Side-chain substitutions in a nanobody against a DUF1878 protein

A glutamate on a loop of the target, a DUF1878 domain-containing protein from Bacillales, marked this binding site, where it lay among aromatic side chains of a nanobody. All structures and binding outcomes described here were predicted by computer, not measured.

Target sequence: MKNINEEIEILRFHQRLLLNLIRNPEAKLDYLFVEKNFTKQEAEELLETCDILSKRYEIEKAEGYMNFRPLFNQFERKVNPKITIKECIDACLSQGLYVSFMKEMDRV

Starting nanobody: EVQLLESGGGEVQPGGSLRLSCAASGFTVSSYNMSWYRQAPGKQREWVSVIDTGGTTYYAESVKGRFTISRDNAKNTLYLQMSSLRAEDTAVYYCARIDIGPDFLVYFSWGQGTLVTVKP

Predicted starting complex, target first:
Amino acid sequence: MKNINEEIEILRFHQRLLLNLIRNPEAKLDYLFVEKNFTKQEAEELLETCDILSKRYEIEKAEGYMNFRPLFNQFERKVNPKITIKECIDACLSQGLYVSFMKEMDRV
Amino acid sequence: EVQLLESGGGEVQPGGSLRLSCAASGFTVSSYNMSWYRQAPGKQREWVSVIDTGGTTYYAESVKGRFTISRDNAKNTLYLQMSSLRAEDTAVYYCARIDIGPDFLVYFSWGQGTLVTVKP
Repeated sequence: MKNINEEIEILRFHQRLLLNLIRNPEAKLDYLFVEKNFTKQEAEELLETCDILSKRYEIEKAEGYMNFRPLFNQFERKVNPKITIKECIDACLSQGLYVSFMKEMDRV
Repeated sequence: EVQLLESGGGEVQPGGSLRLSCAASGFTVSSYNMSWYRQAPGKQREWVSVIDTGGTTYYAESVKGRFTISRDNAKNTLYLQMSSLRAEDTAVYYCARIDIGPDFLVYFSWGQGTLVTVKP
């Protein structure tokens, strides 16, 4: 069970996301983070994972790799269990984040 | 100051073509994920297309095969080539720059929009 201070920090994070959503209702990731009850740390970890794997994808693609199933498996293992990999892909693609990587992950 | 100025909208017959332009200032278009959105009367703004920093493009299903996003880095301008236009494409089209901020919030910088009308 999370303590009261942890719950307050989650609510503060969600408050900032909701304020941003008022100004930017197209921010699908912010919406997903609130809807699925992400902590700030969980959101940070997800975005770091997307960034790291997106960079690795670009390197592997440039090196001539044609099979990205191992990369997909790594993404699947690291994505937070509060969301599906499809939800993450759809949110990112619909707002133009990590597009090259997410297009490839959507094909696997 | 970040500014986005759309142009190229107008009236067109079904099946026709238009090219929208988005002149950017205050930043380099190739350094950011750039996107087109549209808003039909009485509807929420919806995503149309995006081009990332590496030049990779992605499209909403409703426009795949008909619309092409591109950029001209020398002119610092984003484009949307629209063909095979349909009545349902009638909307105000917006250019957007998309960022993730230090708080992991997603920010948008919007242009003022350009109207595309496809007459039935």

Numbering runs sequentially along each chain, without an antibody scheme. The glutamate, target Glu26, formed a salt bridge with Arg45 of the nanobody framework. The binder's CDR1 loop reached target Gly96, CDR2 lay along the helix bearing target Val99 and Lys103, and CDR3 stretched from target Gln95 to Asn20 and Leu47. Each step altered the binder and was compared with the baseline, the best design up to that point.

The first step paired Ile98Asn with Val106Tyr and was predicted to diminish binding. Both original side chains had rested against target Gln95, and the variant could not be placed reliably on the target. Added polarity at one position or added bulk at the other may have been responsible.

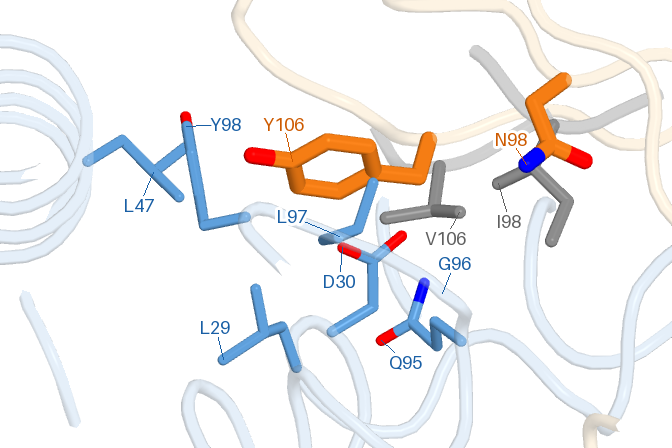
Val106Tyr and Ile98Asn near target Asp30 and Gln95, with old side chains gray, new ones orange and target residues blue. Dashes in these pictures mark polar contacts in a single prediction; only those that persist from model to model count as bonds in the text.

Ile100Ala with Phe104Tyr was inferior by the score. The isoleucine had touched target Leu47 and Leu97, and the phenylalanine target Lys40, Glu44 and Leu47. No dependable complex emerged, so the effect of shrinking one side chain could not be separated from that of adding a hydroxyl to the other.

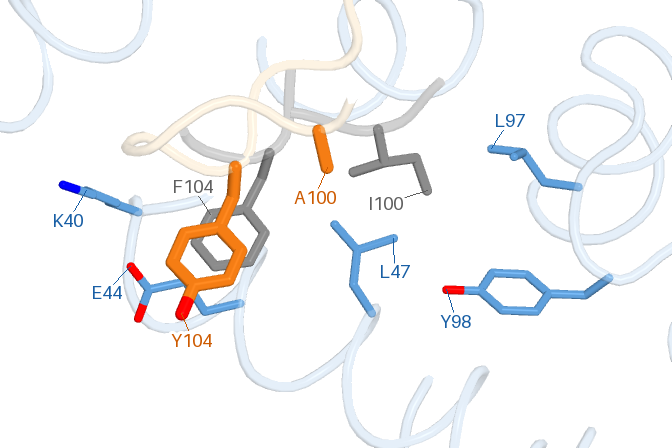
Phe104Tyr and Ile100Ala beside target Glu44, Leu47 and Leu97.

The variant with Thr56Asn and Phe108Ala was expected to be a weaker binder. Thr56 had contacted target Ser100, while Phe108 had covered target Asn24, Glu26 and Ala27. Losing that ring was a plausible cause, but the new arrangement was uncertain and neither substitution was tested alone.

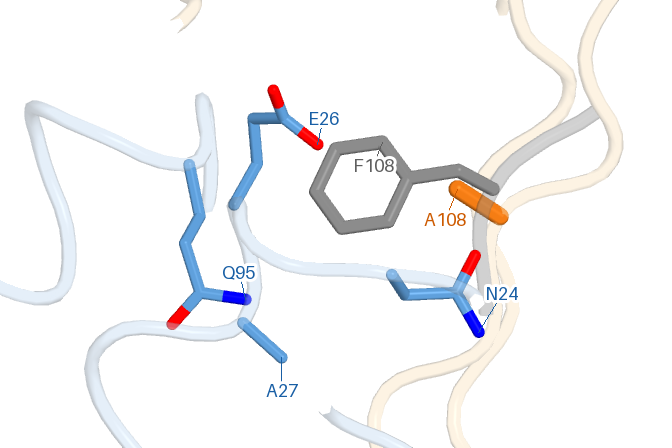
Phe108Ala against target Asn24, Glu26 and Ala27.

Val106Lys was predicted to diminish binding. The valine had nestled against target Ala27 and Gln95 while its backbone hydrogen-bonded to target Asn20 and Asp30. The variant found no convincing placement, perhaps because a long, charged side chain fitted poorly in such close quarters.

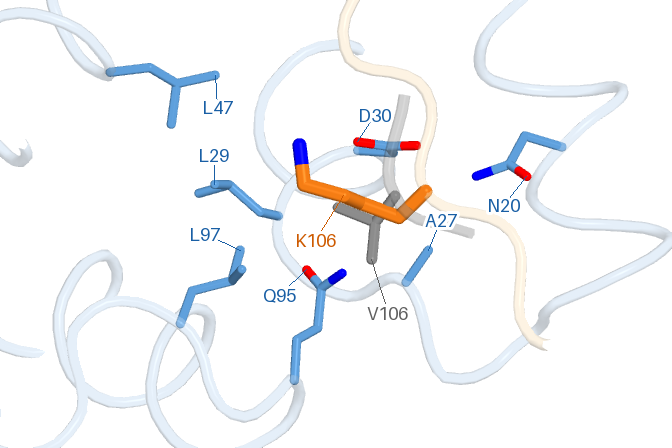
Val106Lys among target Asn20, Ala27, Asp30 and Gln95.

Asp103Glu with Phe108Leu left predicted binding about the same. The aspartate had only grazed target Phe13, whereas the longer glutamate formed a salt bridge with target Lys40. The leucine kept target Glu26 but lost Asn24 and Ala27, and some packing elsewhere disappeared. Gains and losses may have cancelled, and the pair was not kept.

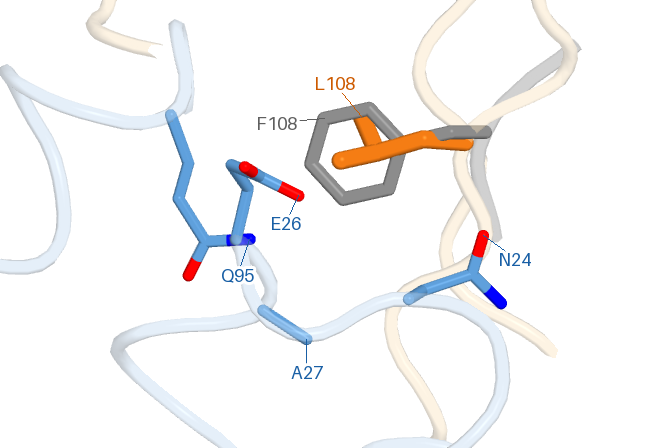
Phe108Leu beside target Asn24, Glu26 and Ala27.

By the score, Val50Tyr was inferior. The valine had lain against target Gly96, and the tyrosine variant gave no trustworthy complex. Glycine lets a partner approach its backbone closely, so there was probably little room for a ring.

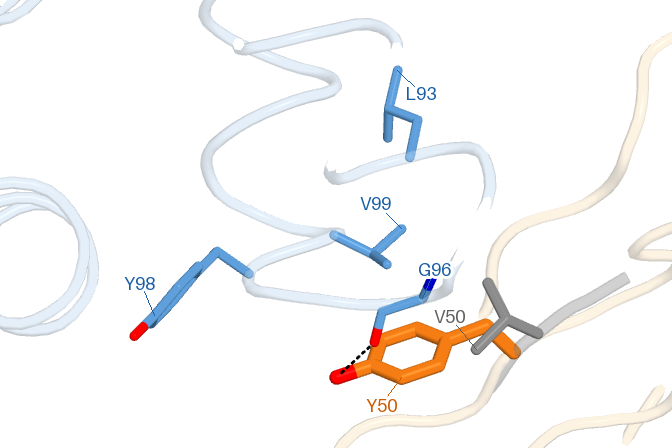
Val50Tyr near target Leu93, Gly96 and Val99.

Phe108Arg was expected to give a weaker binder. Arginine might in principle have paired with target Glu26, on which the phenylalanine had rested, but its contacts could not be established. Since leucine had been tolerated in a pair, this position seemed to prefer a sizeable nonpolar group. The starting design remained the baseline.

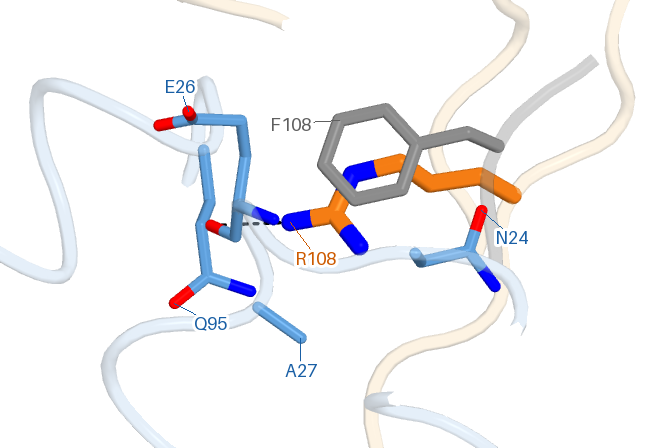
Phe108Arg near target Asn24, Glu26 and Ala27.

Tyr58Asn with Ile100Tyr was predicted to boost binding greatly. Asn58 kept target Leu93 but let go of Lys103. Tyr100 gave up target Leu47, stayed on Leu97 and hydrogen-bonded to the backbone of target Gln95 and Gly96, which an isoleucine side chain cannot do. Binder Phe104 also traded target Lys40 for Phe33 and Ala43. The new bonds and nonpolar packing may have helped, though the credit belonged to the pair, and both entered the baseline.

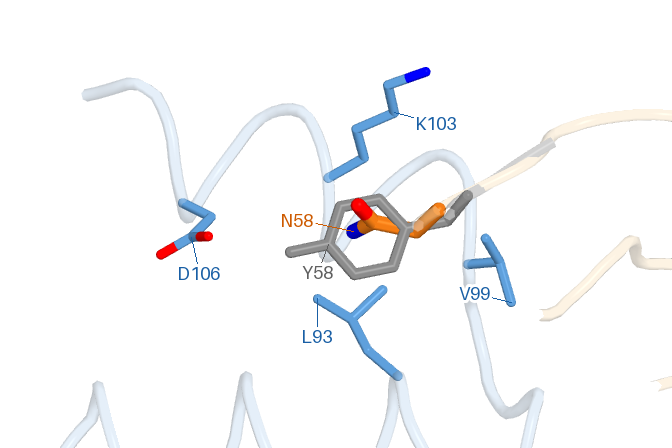
Tyr58Asn beside target Leu93, Val99 and Lys103.

Tyr107Ser was superior by the score and was carried forward. The tyrosine had leaned on target Asn20, whereas the serine only brushed target Asn24. These contacts did not explain the gain.

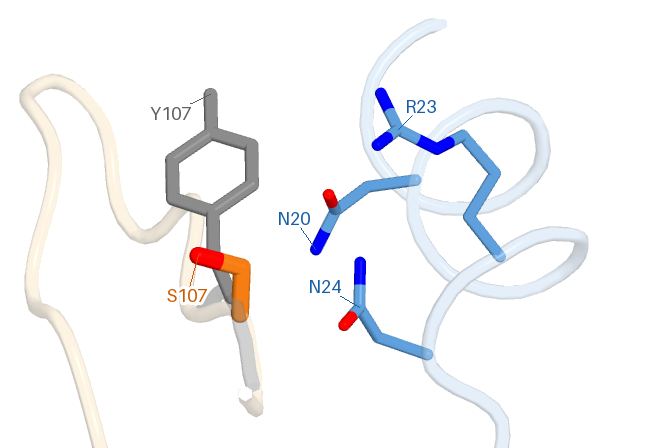
Tyr107Ser near target Asn20, Arg23 and Asn24.

Combining Ile98Met with Val106Gly was predicted to diminish binding sharply. Methionine preserved the contact with target Gln95. Glycine kept the backbone bond to target Asn20 and added one to Asp30, but lost the valine's packing on target Ala27 and Gln95. That loss, or a floppier loop, may have mattered, although the methionine could not be cleared.

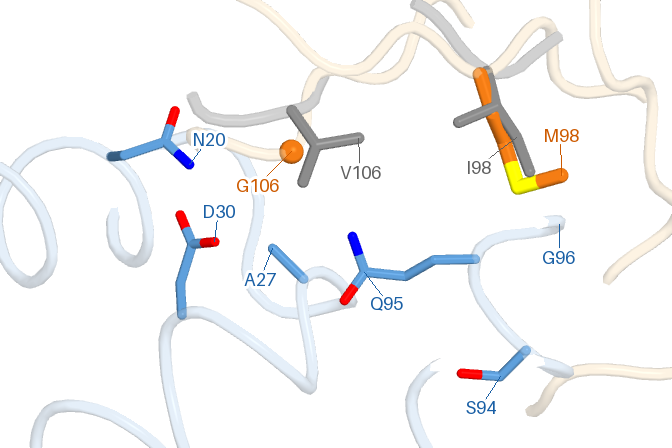
Val106Gly and Ile98Met among target Asn20, Ala27, Asp30 and Gln95.

Thr57Asn was about level by the score and was not adopted. Both residues bonded to target Lys103 through their own backbone, which probably made the side chain a minor matter.

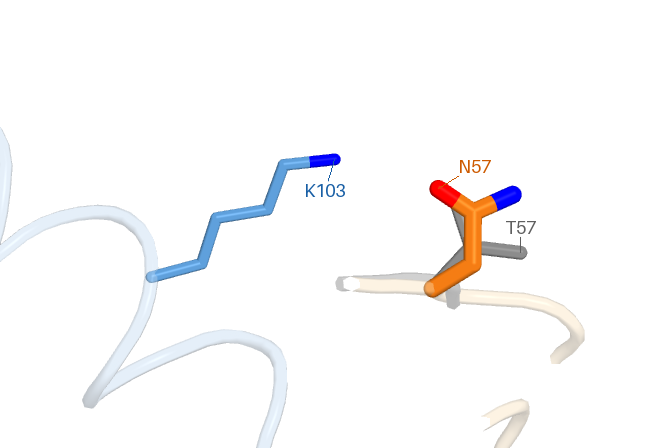
Thr57Asn next to target Lys103.

With Asn58Ala, the nanobody was expected to be a stronger binder, and it became the baseline. In this comparison the asparagine touched target Lys103 as well as Leu93, while alanine scarcely reached target Leu93 and Val99. CDR3 also lost its packing on target Ala27. Contacts alone did not account for the gain, though alanine may have avoided the cost of partly burying a polar amide.

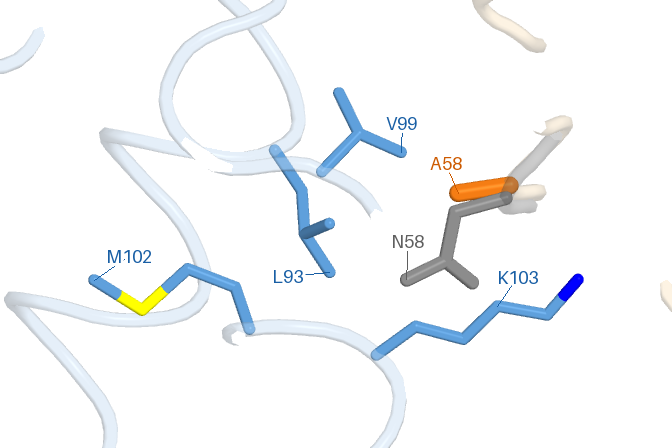
Asn58Ala near target Leu93, Val99 and Lys103.

Phe104Trp with Phe108Val was far inferior by the score. Tryptophan retained the phenylalanine's contacts and added a hydrogen bond to target Asp30. Valine kept a backbone bond to target Asn24 but no longer covered that residue or Glu26, and binder Asp103 came close to the like-charged target Glu44. Lost packing and repulsion were plausible causes, but neither substitution was isolated.

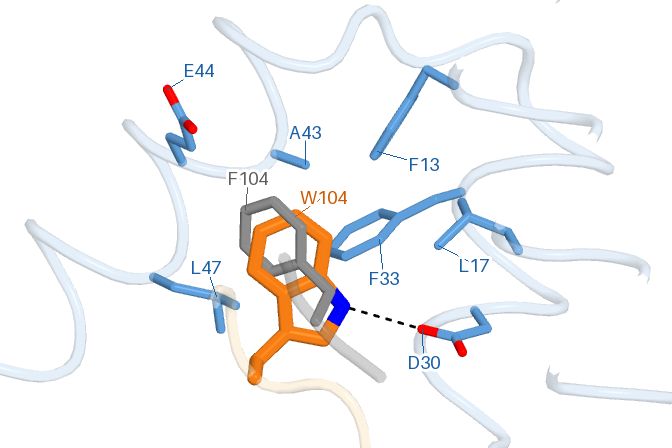
Phe104Trp among target Phe13, Asp30, Phe33 and Leu47.

Phe104Leu made little difference to predicted binding and was set aside. Leucine held on to target Phe13, Ala43 and Glu44 but lost Phe33 and Leu47, while binder Leu105 gained target Leu17. A smaller hydrophobic side chain apparently sufficed against these helices.

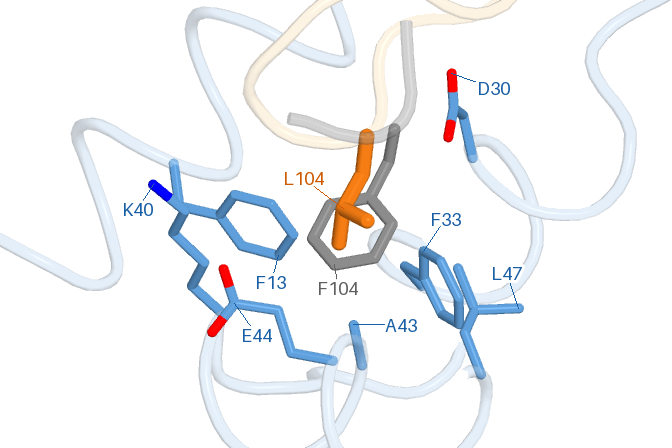
Phe104Leu among target Phe13, Phe33, Ala43 and Leu47.

Asp52Tyr with Tyr100Arg was expected to yield a much weaker binder. Asp52 had touched target Val99, and Tyr100 had engaged target Gln95 and Leu97. Without a credible model of the new complex, the damage could not be assigned to either the ring or the positive charge.

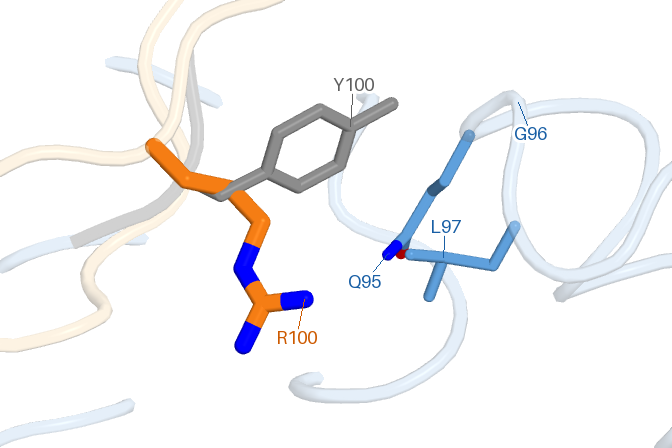
Tyr100Arg near target Gln95, Gly96 and Leu97, with the variant laid onto the earlier design's pose.

Thr56Glu roughly tied with the baseline by the score and was not retained. Glutamate kept the threonine's contacts with target Val99 and Ser100 and added a salt bridge to target Lys103, while binder Tyr37 lost its bond to target Ser94. Surface salt bridges often earn little because water competes for both charges, which may have applied here.

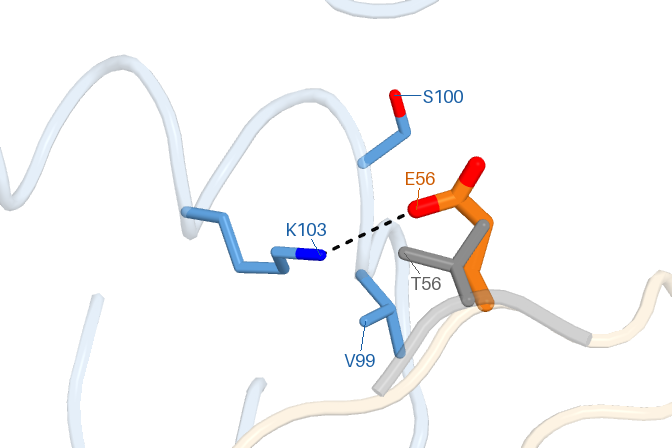
Thr56Glu beside target Val99, Ser100 and Lys103.

After Tyr100Gln, predicted binding was essentially unchanged, and the baseline stood. Glutamine reproduced both the hydrogen bond to the backbone of target Gln95 and the contact with target Leu97. This suggested that reach and a polar tip mattered more than an aromatic ring.

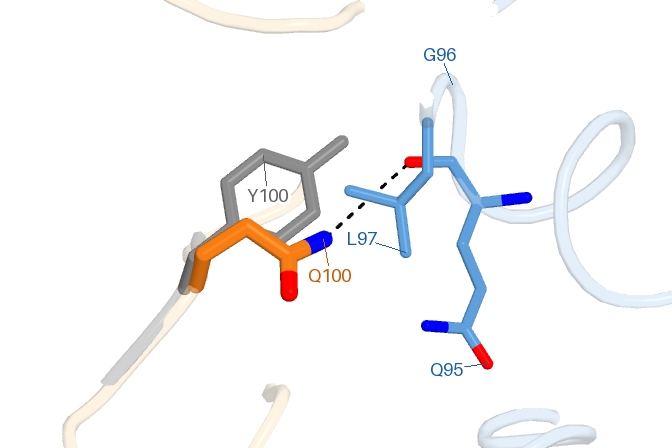
Tyr100Gln against target Gln95, Gly96 and Leu97.

Asp52Trp was predicted to diminish binding severely. The aspartate had touched only target Val99, whereas tryptophan also spread over target Tyr98 and Ser100, and binder Val50 lost its hold on Val99. A bulky ring may have disturbed the fit, consistent with the earlier pair containing Asp52Tyr.

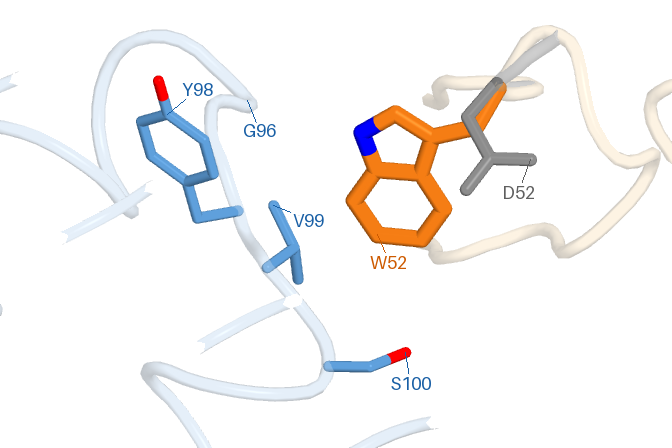
Asp52Trp near target Tyr98, Val99 and Ser100, with the old binder laid onto the new pose.

The best design overall carried Tyr58Ala, Ile100Tyr and Tyr107Ser. It was far superior to the start by the score, and its interface was predicted with confidence.

Final nanobody: EVQLLESGGGEVQPGGSLRLSCAASGFTVSSYNMSWYRQAPGKQREWVSVIDTGGTTAYAESVKGRFTISRDNAKNTLYLQMSSLRAEDTAVYYCARIDYGPDFLVSFSWGQGTLVTVKP

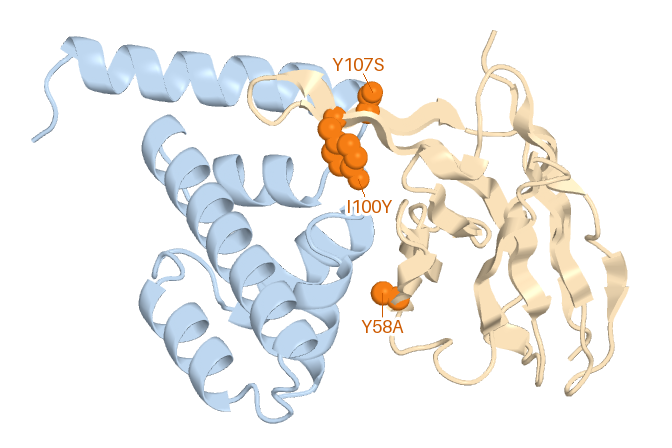
The whole final complex, with the target pale blue, the binder pale orange and side chains that differ from the start as orange spheres.

Taken together, the predictions favored a binder that gripped the target's loops and laid a hydrophobic group against its helices. At binder position 100 they favored tyrosine or glutamine, able to bond to the backbone of target Gln95. Position 104 suited phenylalanine or leucine near target Phe13 and Ala43, position 106 a compact valine, and position 108 phenylalanine, or possibly leucine, over target Glu26. Binder Tyr37, Arg45 and Trp110 also surrounded that glutamate but were never varied.

Small side chains were preferred at binder positions 58 and 107, while 56 and 57 accepted the polar replacements tried singly. The predictions disfavored large rings at 50 and 52 and positive charges at 106 and 108. Cutting 106 down to glycine, or 108 to alanine or valine, also looked unfavorable, although that evidence came only from paired substitutions.